# Designing a minibinder around a helical glutamate

A glutamate sits on a helix of the target, a nuclear transport factor 2 family protein from Bradyrhizobium, with isoleucine, proline, valine and leucine close by. Both helices of an 84-residue minibinder meet at this charged residue in its nonpolar surroundings. All structures and outcomes here are predictions, with no binding measurements behind them.

Target sequence: MTELPNLHPAAAASLEKWHAMIAGKDLGDLPSITHPEVVFHMPTAINPYHGIEPLVLTMSNAVQIFEEFSYHRQAATADGRNVVLEFSAKVGGKMAKGVDFIRFDGAGKIVELEVMMRPLSGAQALATEMAKRISGALPAESEVK

Starting binder: SAFGSYKGRSPEALRRALAQLMAQAARRLEYFERKAREILEKAARGEDPEEVEEELRNKERSFEFAVQFYASNLAKALRELARQ

Backbone model:
């Protein structure tokens, strides 16, 4: 059940590519569906990242970190520009559930992605695994405290 | 990850990754050049200096990260290809 009848057609085409990239664990084509000014919010970071390259780096590592990844419920907003994708996974053997909240522009390019996760232990496991792989490679992101 | 590790890929997959990285880097350089010209023209017209300063900071951060991203990935892919 991947069809969202109220989603703008250009966004739906991009979402189809998104699912293919996630399933294949290959984000090489992510720039083609992403706005150059994209904003990306990680679930354990106060400040967002900006630009295609932090998004590609983070998502490329996220697909390797998440085990048993599955999407479940999905919804789109009435304007046809936002989609919410519920997911489940394990991170370091710990259960995680979350949502990918994706906003598209009129050309179907991703302009914003926000990932929200529960429970705290799953989100912490993601932060730990991500830091092992890309600590220091995201110069705009730093731990507060 | 597709951009974070190149180990275990065939020579053909590595060459495709290099070509893809180069093409993306070229498009991003053109984007940054265009945006830099736009911001500098706004500054030359004296328009909204606080907004211009914020735009410059944002573009500088994005540019620096992009350079690091592409340089790192190109080096990794080249190193792995050379091992074969």
């Amino acid at each position: 059940m991947t069809e969202l009848p109220n989603l703008h057609p250009a966004a739906a085409a991009s979402l189809e590519k998104w699912h293919a990239m996630i399933a294949g664990k290959d984000l090489g084509d992510l720039p083609s569906i992403t706005h150059p000014e994209v904003v990306f919010h990680m679930p354990t970071a106060i400040n967002p990242y900006h630009g295609i390259e932090p998004l590609v780096l983070t998502m490329s590592n996220a697909v390797q970190i998440f085990e048993e990844f599955s999407y479940h419920r999905q919804a789109a907003t009435a304007d046809g520009r936002n989609v919410v994708l519920e997911f489940s996974a394990k991170v370091g053997g710990k259960m995680a559930k979350g949502v990918d909240f994706i906003r598209f522009d009129g050309a179907g390019k991703i302009v914003e992605l926000e990932v929200m996760m529960r429970p705290l232990s799953g989100a912490q496991a993601l932060a730990t695994e991500m830091a092992k792989r890309i600590s220091g490679a995201l110069p705009a992101e730093s731990e507060v405290k | 990850s597709a951009f974070g590790s190149y180990k275990g890929r065939s020579p053909e997959a590595l060459r495709r990754a290099l070509a893809q990285l180069m093409a993306q880097a070229a498009r991003r350089l053109e984007y940054f050049e265009r945006k830099a010209r736009e911001i500098l023209e706004k500054a030359a017209r004296g328009e909204d200096p606080e907004e211009v300063e914020e735009e410059l900071r944002n573009k500088e951060r994005s540019f620096e990260f992009a350079v690091q991203f592409y340089a790192s990935n190109l080096a990794k892919a080249l190193r792995e290809l050379a091992r074969q």

The glutamate is target E53, and binder R28, F65, A66, F69 and Y70 all touch it. From here on, residues belong to the binder unless marked as the target's. Each variant is made from the baseline, the best design so far, and compared with it.

## The N-terminal loop and the central contacts

What happens with F3Q/R28Q, which puts glutamine in both the loop and helix 1?

Result: The variant ranks far worse, with no reliable placement on the target. In the baseline, F3 rests on target G28 and V56, while R28 lies against target I52 and forms a salt bridge with target E53. Glutamine supplies neither a ring nor a charge, and either loss could matter.

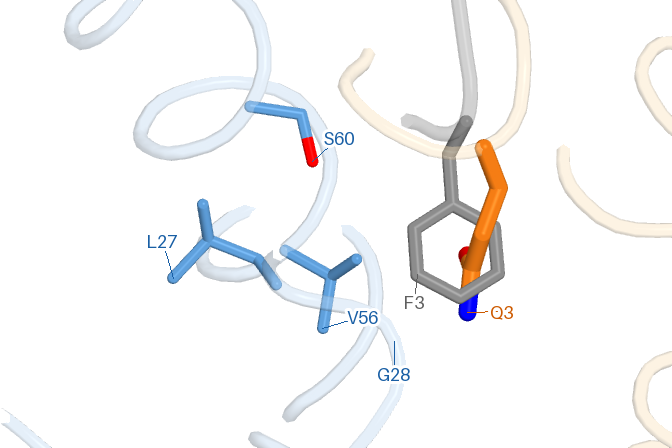
F3Q overlaid on the baseline pose near target G28 and V56, with the old side chain gray, the new one orange and target residues blue. Throughout, dashed lines are the polar contacts of just the one model drawn; the text counts only contacts that most of the models share.

How does A2T/Y70K, in the loop and helix 2, compare?

Result: It is expected to hurt greatly, and the binder's position becomes uncertain. A2 only grazes target D26, whereas Y70 lies against target E53 and hydrogen-bonds to it. Lysine could pair with glutamate, but may be a poor substitute for a hydroxyl held on a rigid ring.

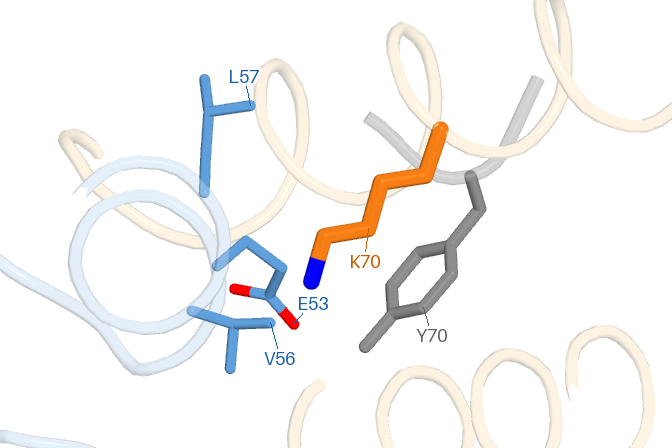
Y70K overlaid on the baseline pose, with target E53, V56 and L57.

What if an aromatic residue changes on each helix, as in Y31K/F65W?

Result: The modelled interface deteriorates sharply, leaving no dependable pose. Baseline Y31 touches target P36 and hydrogen-bonds to target E37, and F65 fits among target E53, P54, L138 and P139. Lysine lacks the flat face that suits proline, and tryptophan may be too bulky for its site.

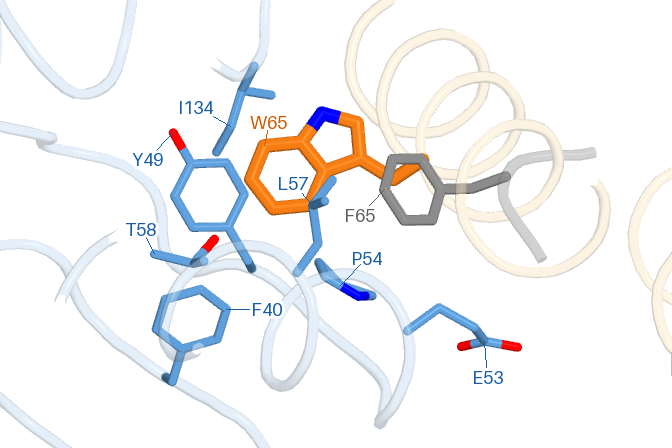
F65W with target E53, P54, L57 and I134.

What does more nonpolar surface do in A2L/Q24M?

Result: This pair ranks far worse and finds no convincing placement. On helix 1, Q24 originally leans on target P31. Methionine has similar reach but no amide, so lost polarity is one possible cause, and extra bulk at position 2 is another.

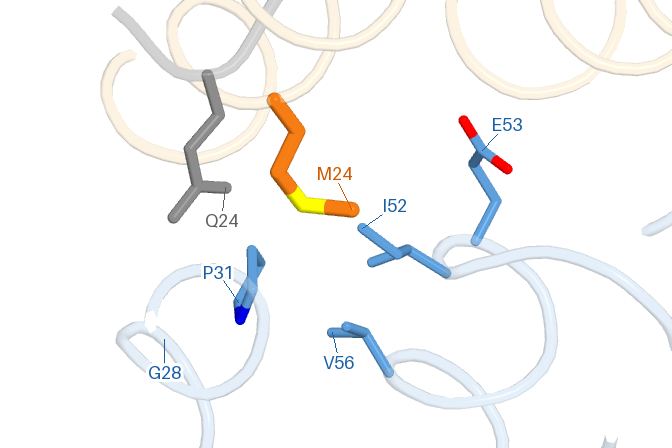
Q24M with target G28, P31 and I52.

## Helix 2 and the flanking contacts

How does helix 2 respond to F65I/F69R?

Result: The mutations are expected to hurt badly, and no clear pose emerges. Baseline F69 covers target E53, V56 and L57, next to the surface under F65. A smaller branched residue and a charged one probably break up this shared hydrophobic cover.

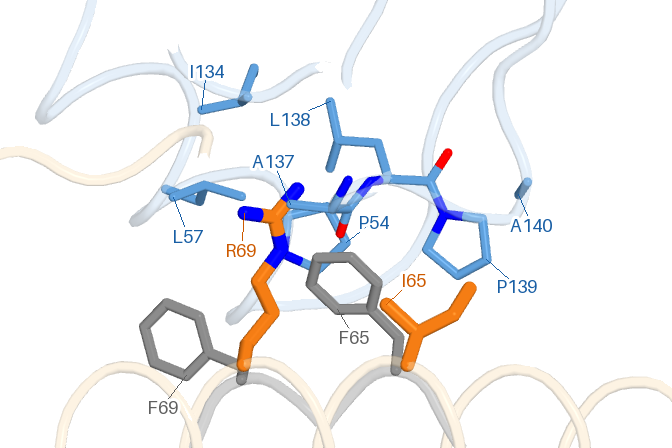
F65I/F69R overlaid on the baseline pose, with target P54, L57, L138 and P139.

What about K59R/Y70S, on the same helix?

Result: The variant ranks far worse, with its docking unresolved. K59 forms a salt bridge with target E37 in the baseline, and arginine keeps the necessary charge. Serine is much shorter than tyrosine, making lost contact with target E53 the likelier cause, though the pair cannot establish that.

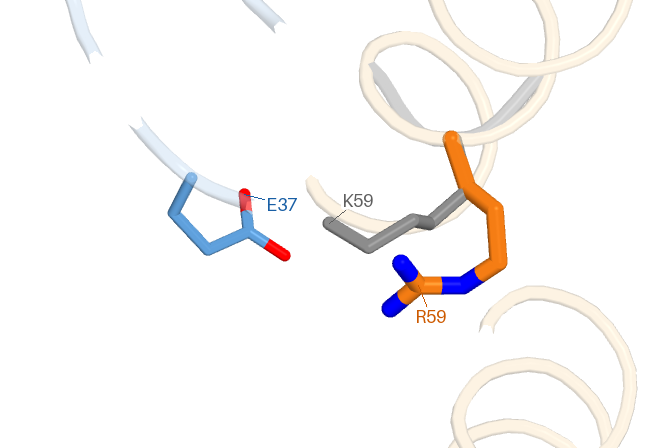
K59R overlaid on the baseline pose beside target E37.

Where does A2V/Q24S leave the design?

Result: It ranks worse. V2 has no lasting target contact, while S24 still touches target P31, as glutamine does. Elsewhere, R28 loses its packing against target I52, so the cost may be partly indirect.

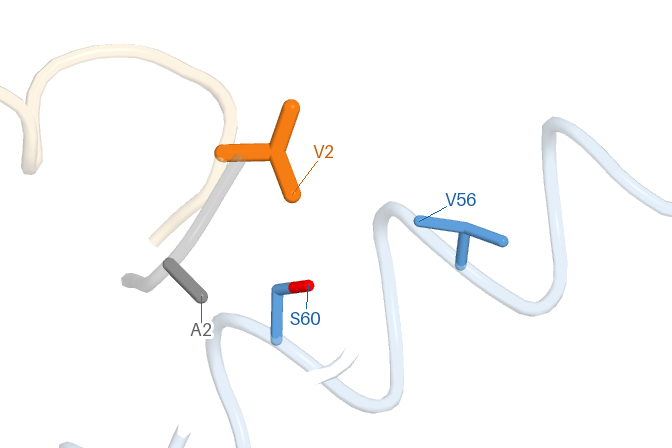
A2V near target V56 and S60, with the old binder overlaid on the new pose.

What follows when neighbors on helix 2 change together in F69M/Y70W?

Result: The modelled interface deteriorates severely, and the new contacts cannot be assigned. Methionine replaces the ring over target V56 and L57, and tryptophan removes the hydroxyl available to target E53. Hydrophobic character alone appears insufficient for this pair of positions.

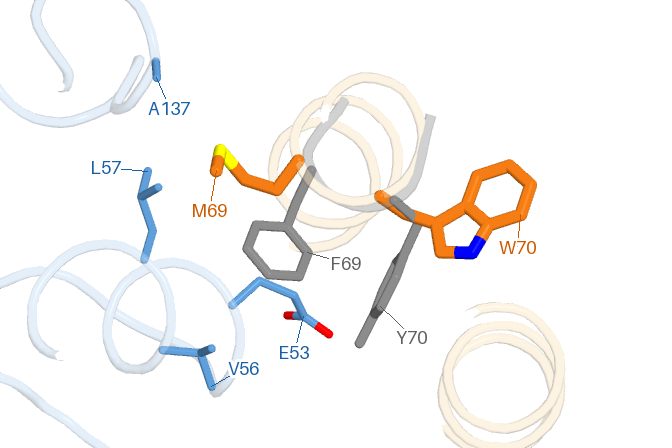
F69M/Y70W overlaid on the baseline pose, with target E53, V56 and L57.

How does Q20R/F69N fare, with a mutation on each helix?

Result: It ranks far worse and lacks a trustworthy pose. Baseline Q20 only skims target G28, so suspicion falls more on N69, which is small and polar for the surface of target V56 and L57. An effect of R20 remains possible.

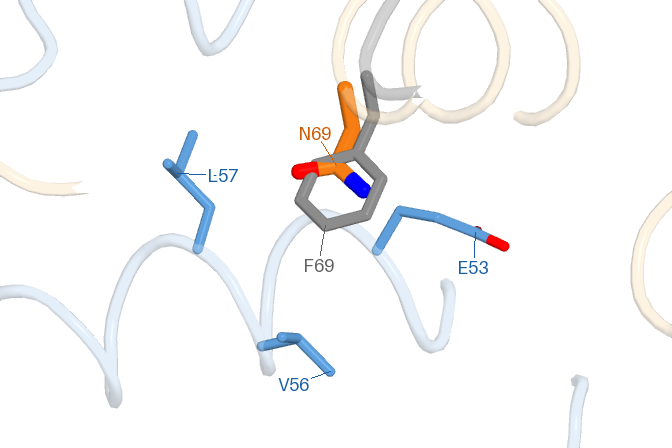
F69N overlaid on the baseline pose, with target E53, V56 and L57.

What if each helix exchanges a lysine, in K35Y/K59N?

Result: This is expected to hurt a great deal, with no settled placement. In the baseline, K35 brushes target E37 and K59 pairs with its charge. Removing both positive charges plausibly leaves that acidic edge poorly matched.

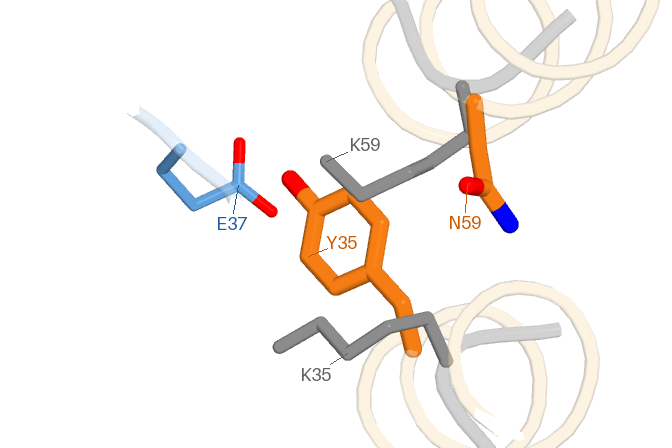
K35Y/K59N overlaid on the baseline pose beside target E37.

And what do the leucines of K59L/A66L do on helix 2?

Result: The variant ranks far worse, and its pose is uncertain. L59 cannot form the salt bridge to target E37. Little A66 sits directly against target E53, where leucine may act as a wedge between the proteins.

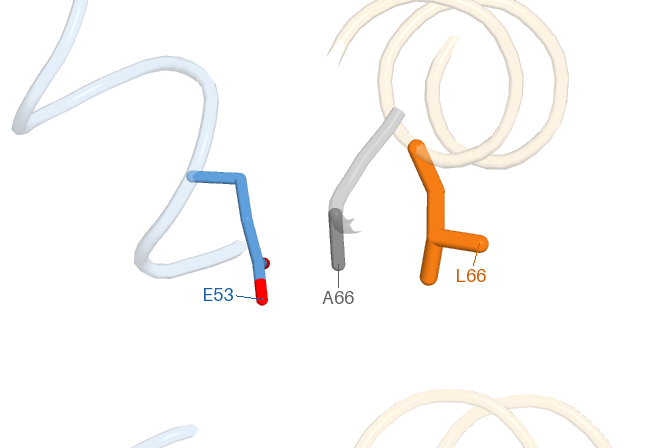
A66L beside target E53.

## The rim and the faces of both helices

What comes of A2P/Q68V, in the loop and helix 2?

Result: The modelled interface improves, and this variant becomes the baseline. P2 settles against target G28, where alanine only grazes target D26. Position 68 stays marginal, with glutamine skimming target G136, A137 and P139 and valine only target A137. Proline may help by stiffening the loop, although its share cannot be separated from valine's.

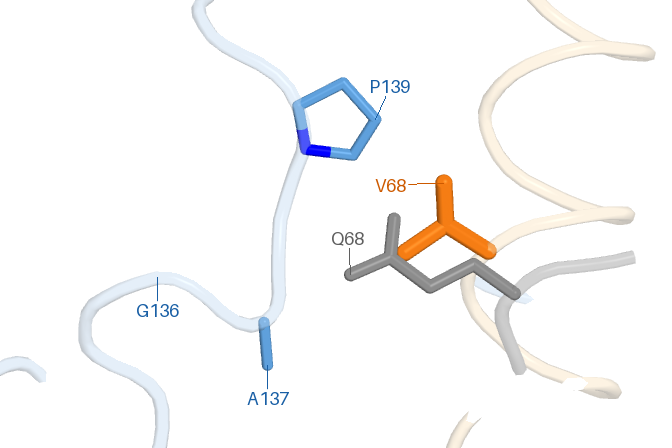
Q68V with target G136, A137 and P139.

How does helix 1 take R28A/Y31K?

Result: The pair is expected to hurt heavily, and no reliable complex emerges. Alanine cannot reproduce the packing of R28 on target I52 or its salt bridge to target E53, and lysine removes the ring over target P36 and E37. Together they probably strip helix 1 of its main supports.

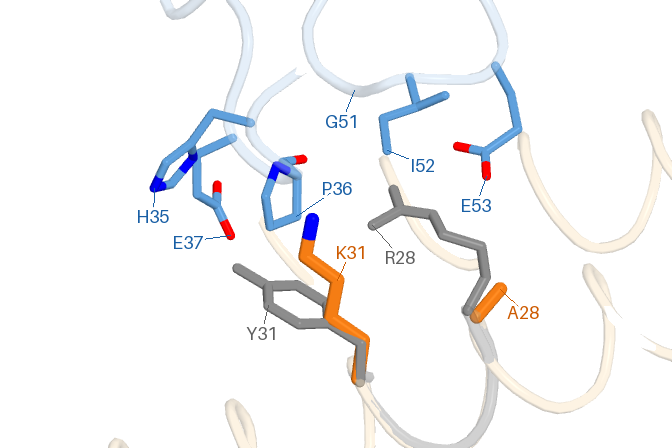
R28A/Y31K overlaid on the baseline pose, with target P36, E37, I52 and E53.

What is the effect of S62Q/L74I on helix 2?

Result: It ranks better, and both mutations join the baseline. S62 scarcely reaches target H50, while the longer glutamine lies against it, which may explain the gain. Neither leucine nor isoleucine at 74 keeps a target contact, so contacts cannot explain any contribution there.

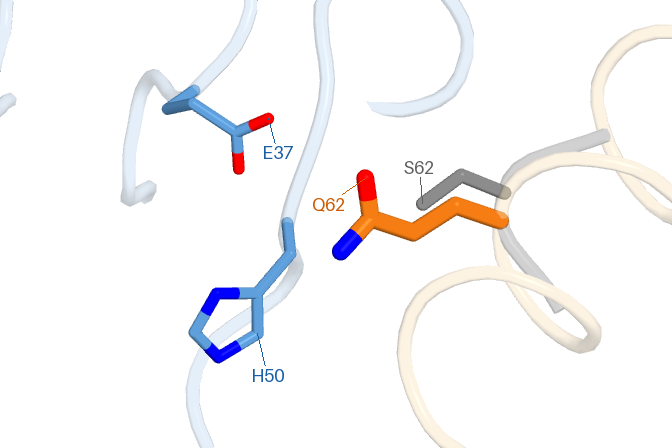
S62Q with target E37 and H50.

Suppose the loop and helix 2 now receive P2L/F65Y: what happens?

Result: The modelled interface deteriorates and the pose shifts. L2 gives up target G28 and merely brushes target L57. Y65 keeps much of the old packing and hydrogen-bonds to the backbone of target A137, and Q20 now rests on target G28. However, S1 loses a hydrogen bond to target D26, F3 leaves target P31, and Q62 leaves target H50. These scattered losses seem to outweigh the gains.

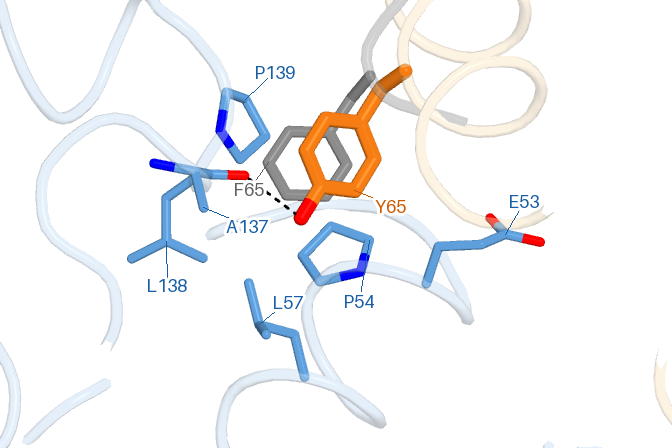
F65Y with target E53, P54, A137 and P139.

How does Q62N/F69R play out on helix 2?

Result: It ranks far worse, without a credible pose. The shorter asparagine may miss target H50, and arginine brings charge to target V56 and L57. Every replacement of F69 so far accompanies a large setback, suggesting that its ring matters, although it never changes alone.

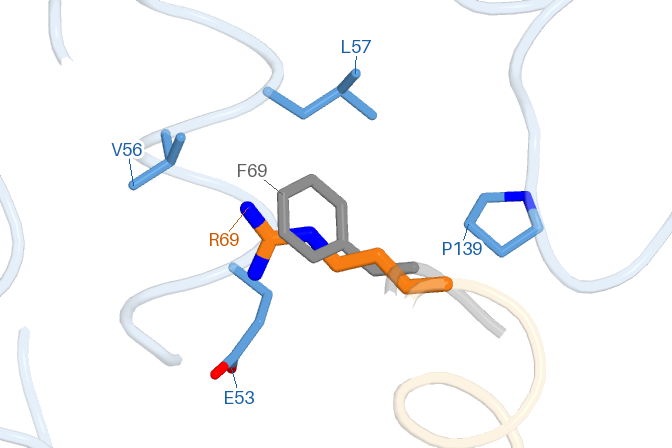
F69R overlaid on the baseline pose, with target E53, V56 and L57.

What about the adjacent helix 2 mutations F65Y/A66H?

Result: They are expected to hurt greatly, and the binder adopts a different pose. Y65 leaves the site around target P54 for target P36 and I52, while H66 hardly touches target E53. As with A66L, a side chain larger than alanine may not fit the original arrangement.

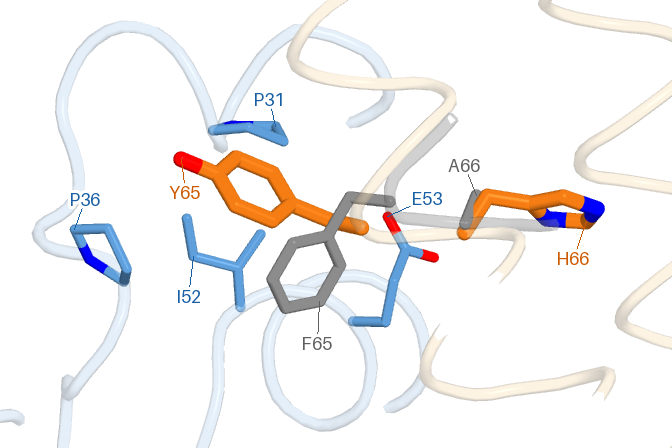
F65Y/A66H near target P36, I52 and E53, with the old binder overlaid on the new pose.

How do the loop and helix 1 respond to F3Y/R28L?

Result: The variant ranks far worse, in a shifted pose. Y3 trades packing on target G28, P31 and V56 for a glancing contact with target S60. L28 loses the salt bridge and scarcely meets target E53, while S1 and P2 lose their contacts with target D26 and G28. New hydrogen bonds from Q24 and Q62 to the target backbone, and a salt bridge from K35 to target E37, apparently cannot compensate.

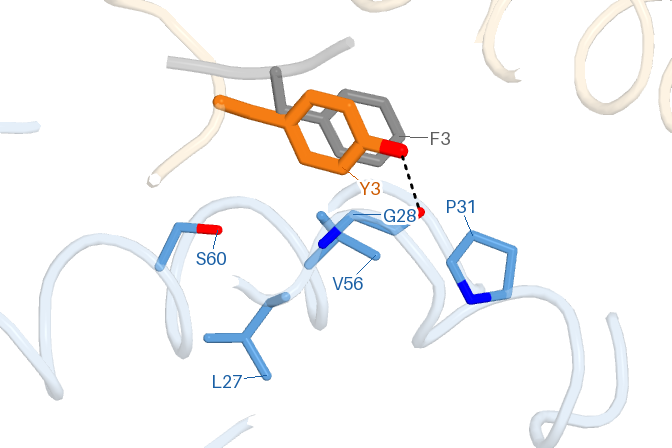
F3Y with target G28, P31, V56 and S60.

What do larger side chains on helix 1 do in Y31W/A36L?

Result: They are expected to help, and both are carried forward. W31 stays against target P36 and E37 without tyrosine's hydrogen bond, suggesting that the aromatic face matters more. L36, like alanine, makes no sustained target contact. As the pose shifts, the loop leaves target D26 and G28: P2 meets target I134 and gains a backbone hydrogen bond to target N61, and F3 reaches target L57. Either mutation could drive this rearrangement.

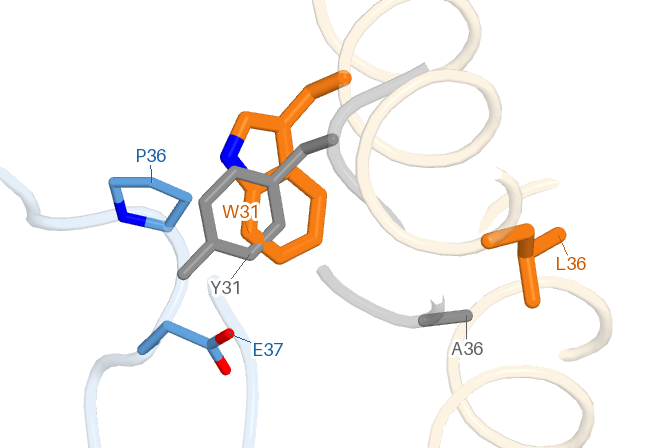
Y31W/A36L with target P36 and E37.

## The whole interface

The best design carries A2P/Y31W/A36L/S62Q/Q68V/L74I. It ranks far better than the start, and its interface is predicted with confidence.

Final binder: SPFGSYKGRSPEALRRALAQLMAQAARRLEWFERKLREILEKAARGEDPEEVEEELRNKERQFEFAVVFYASNIAKALRELARQ

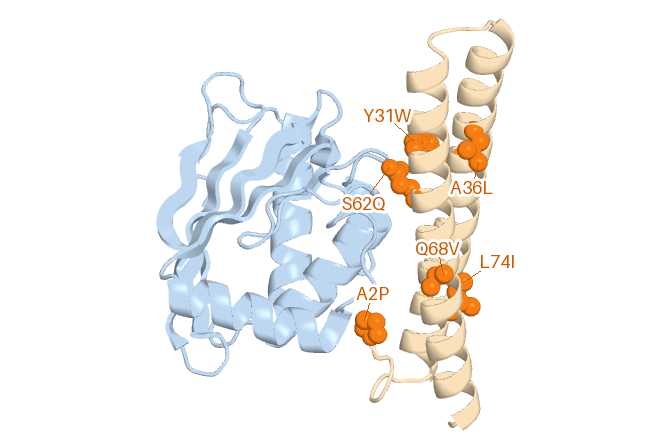
The final complex, with the target pale blue, the binder pale orange and side chains that differ from the start as orange spheres.

What does this target want from a binder? The predictions favor enclosing target E53 with a salt bridge from R28, a hydrogen bond from Y70 and close packing from a small A66. Beside these, they favor phenylalanines at 65 and 69 over target P54, V56, L57, L138 and P139. The target loop at P36 and E37 suits an aromatic residue at 31 and a positive charge at 59.

At the rim, the preferred design has proline at 2, phenylalanine at 3 and glutamines at 20 and 24, with Q24 hydrogen-bonding to the backbone of target G28. Glutamine at 62 accompanies a gain, though its packing on target H50 is not among the final contacts.

Because the mutations come in pairs, these single-position preferences remain inferences. The predictions argue against removing the charges at 28 and 59, enlarging A66, putting lysine at 31, or replacing F3, F65, F69 or Y70.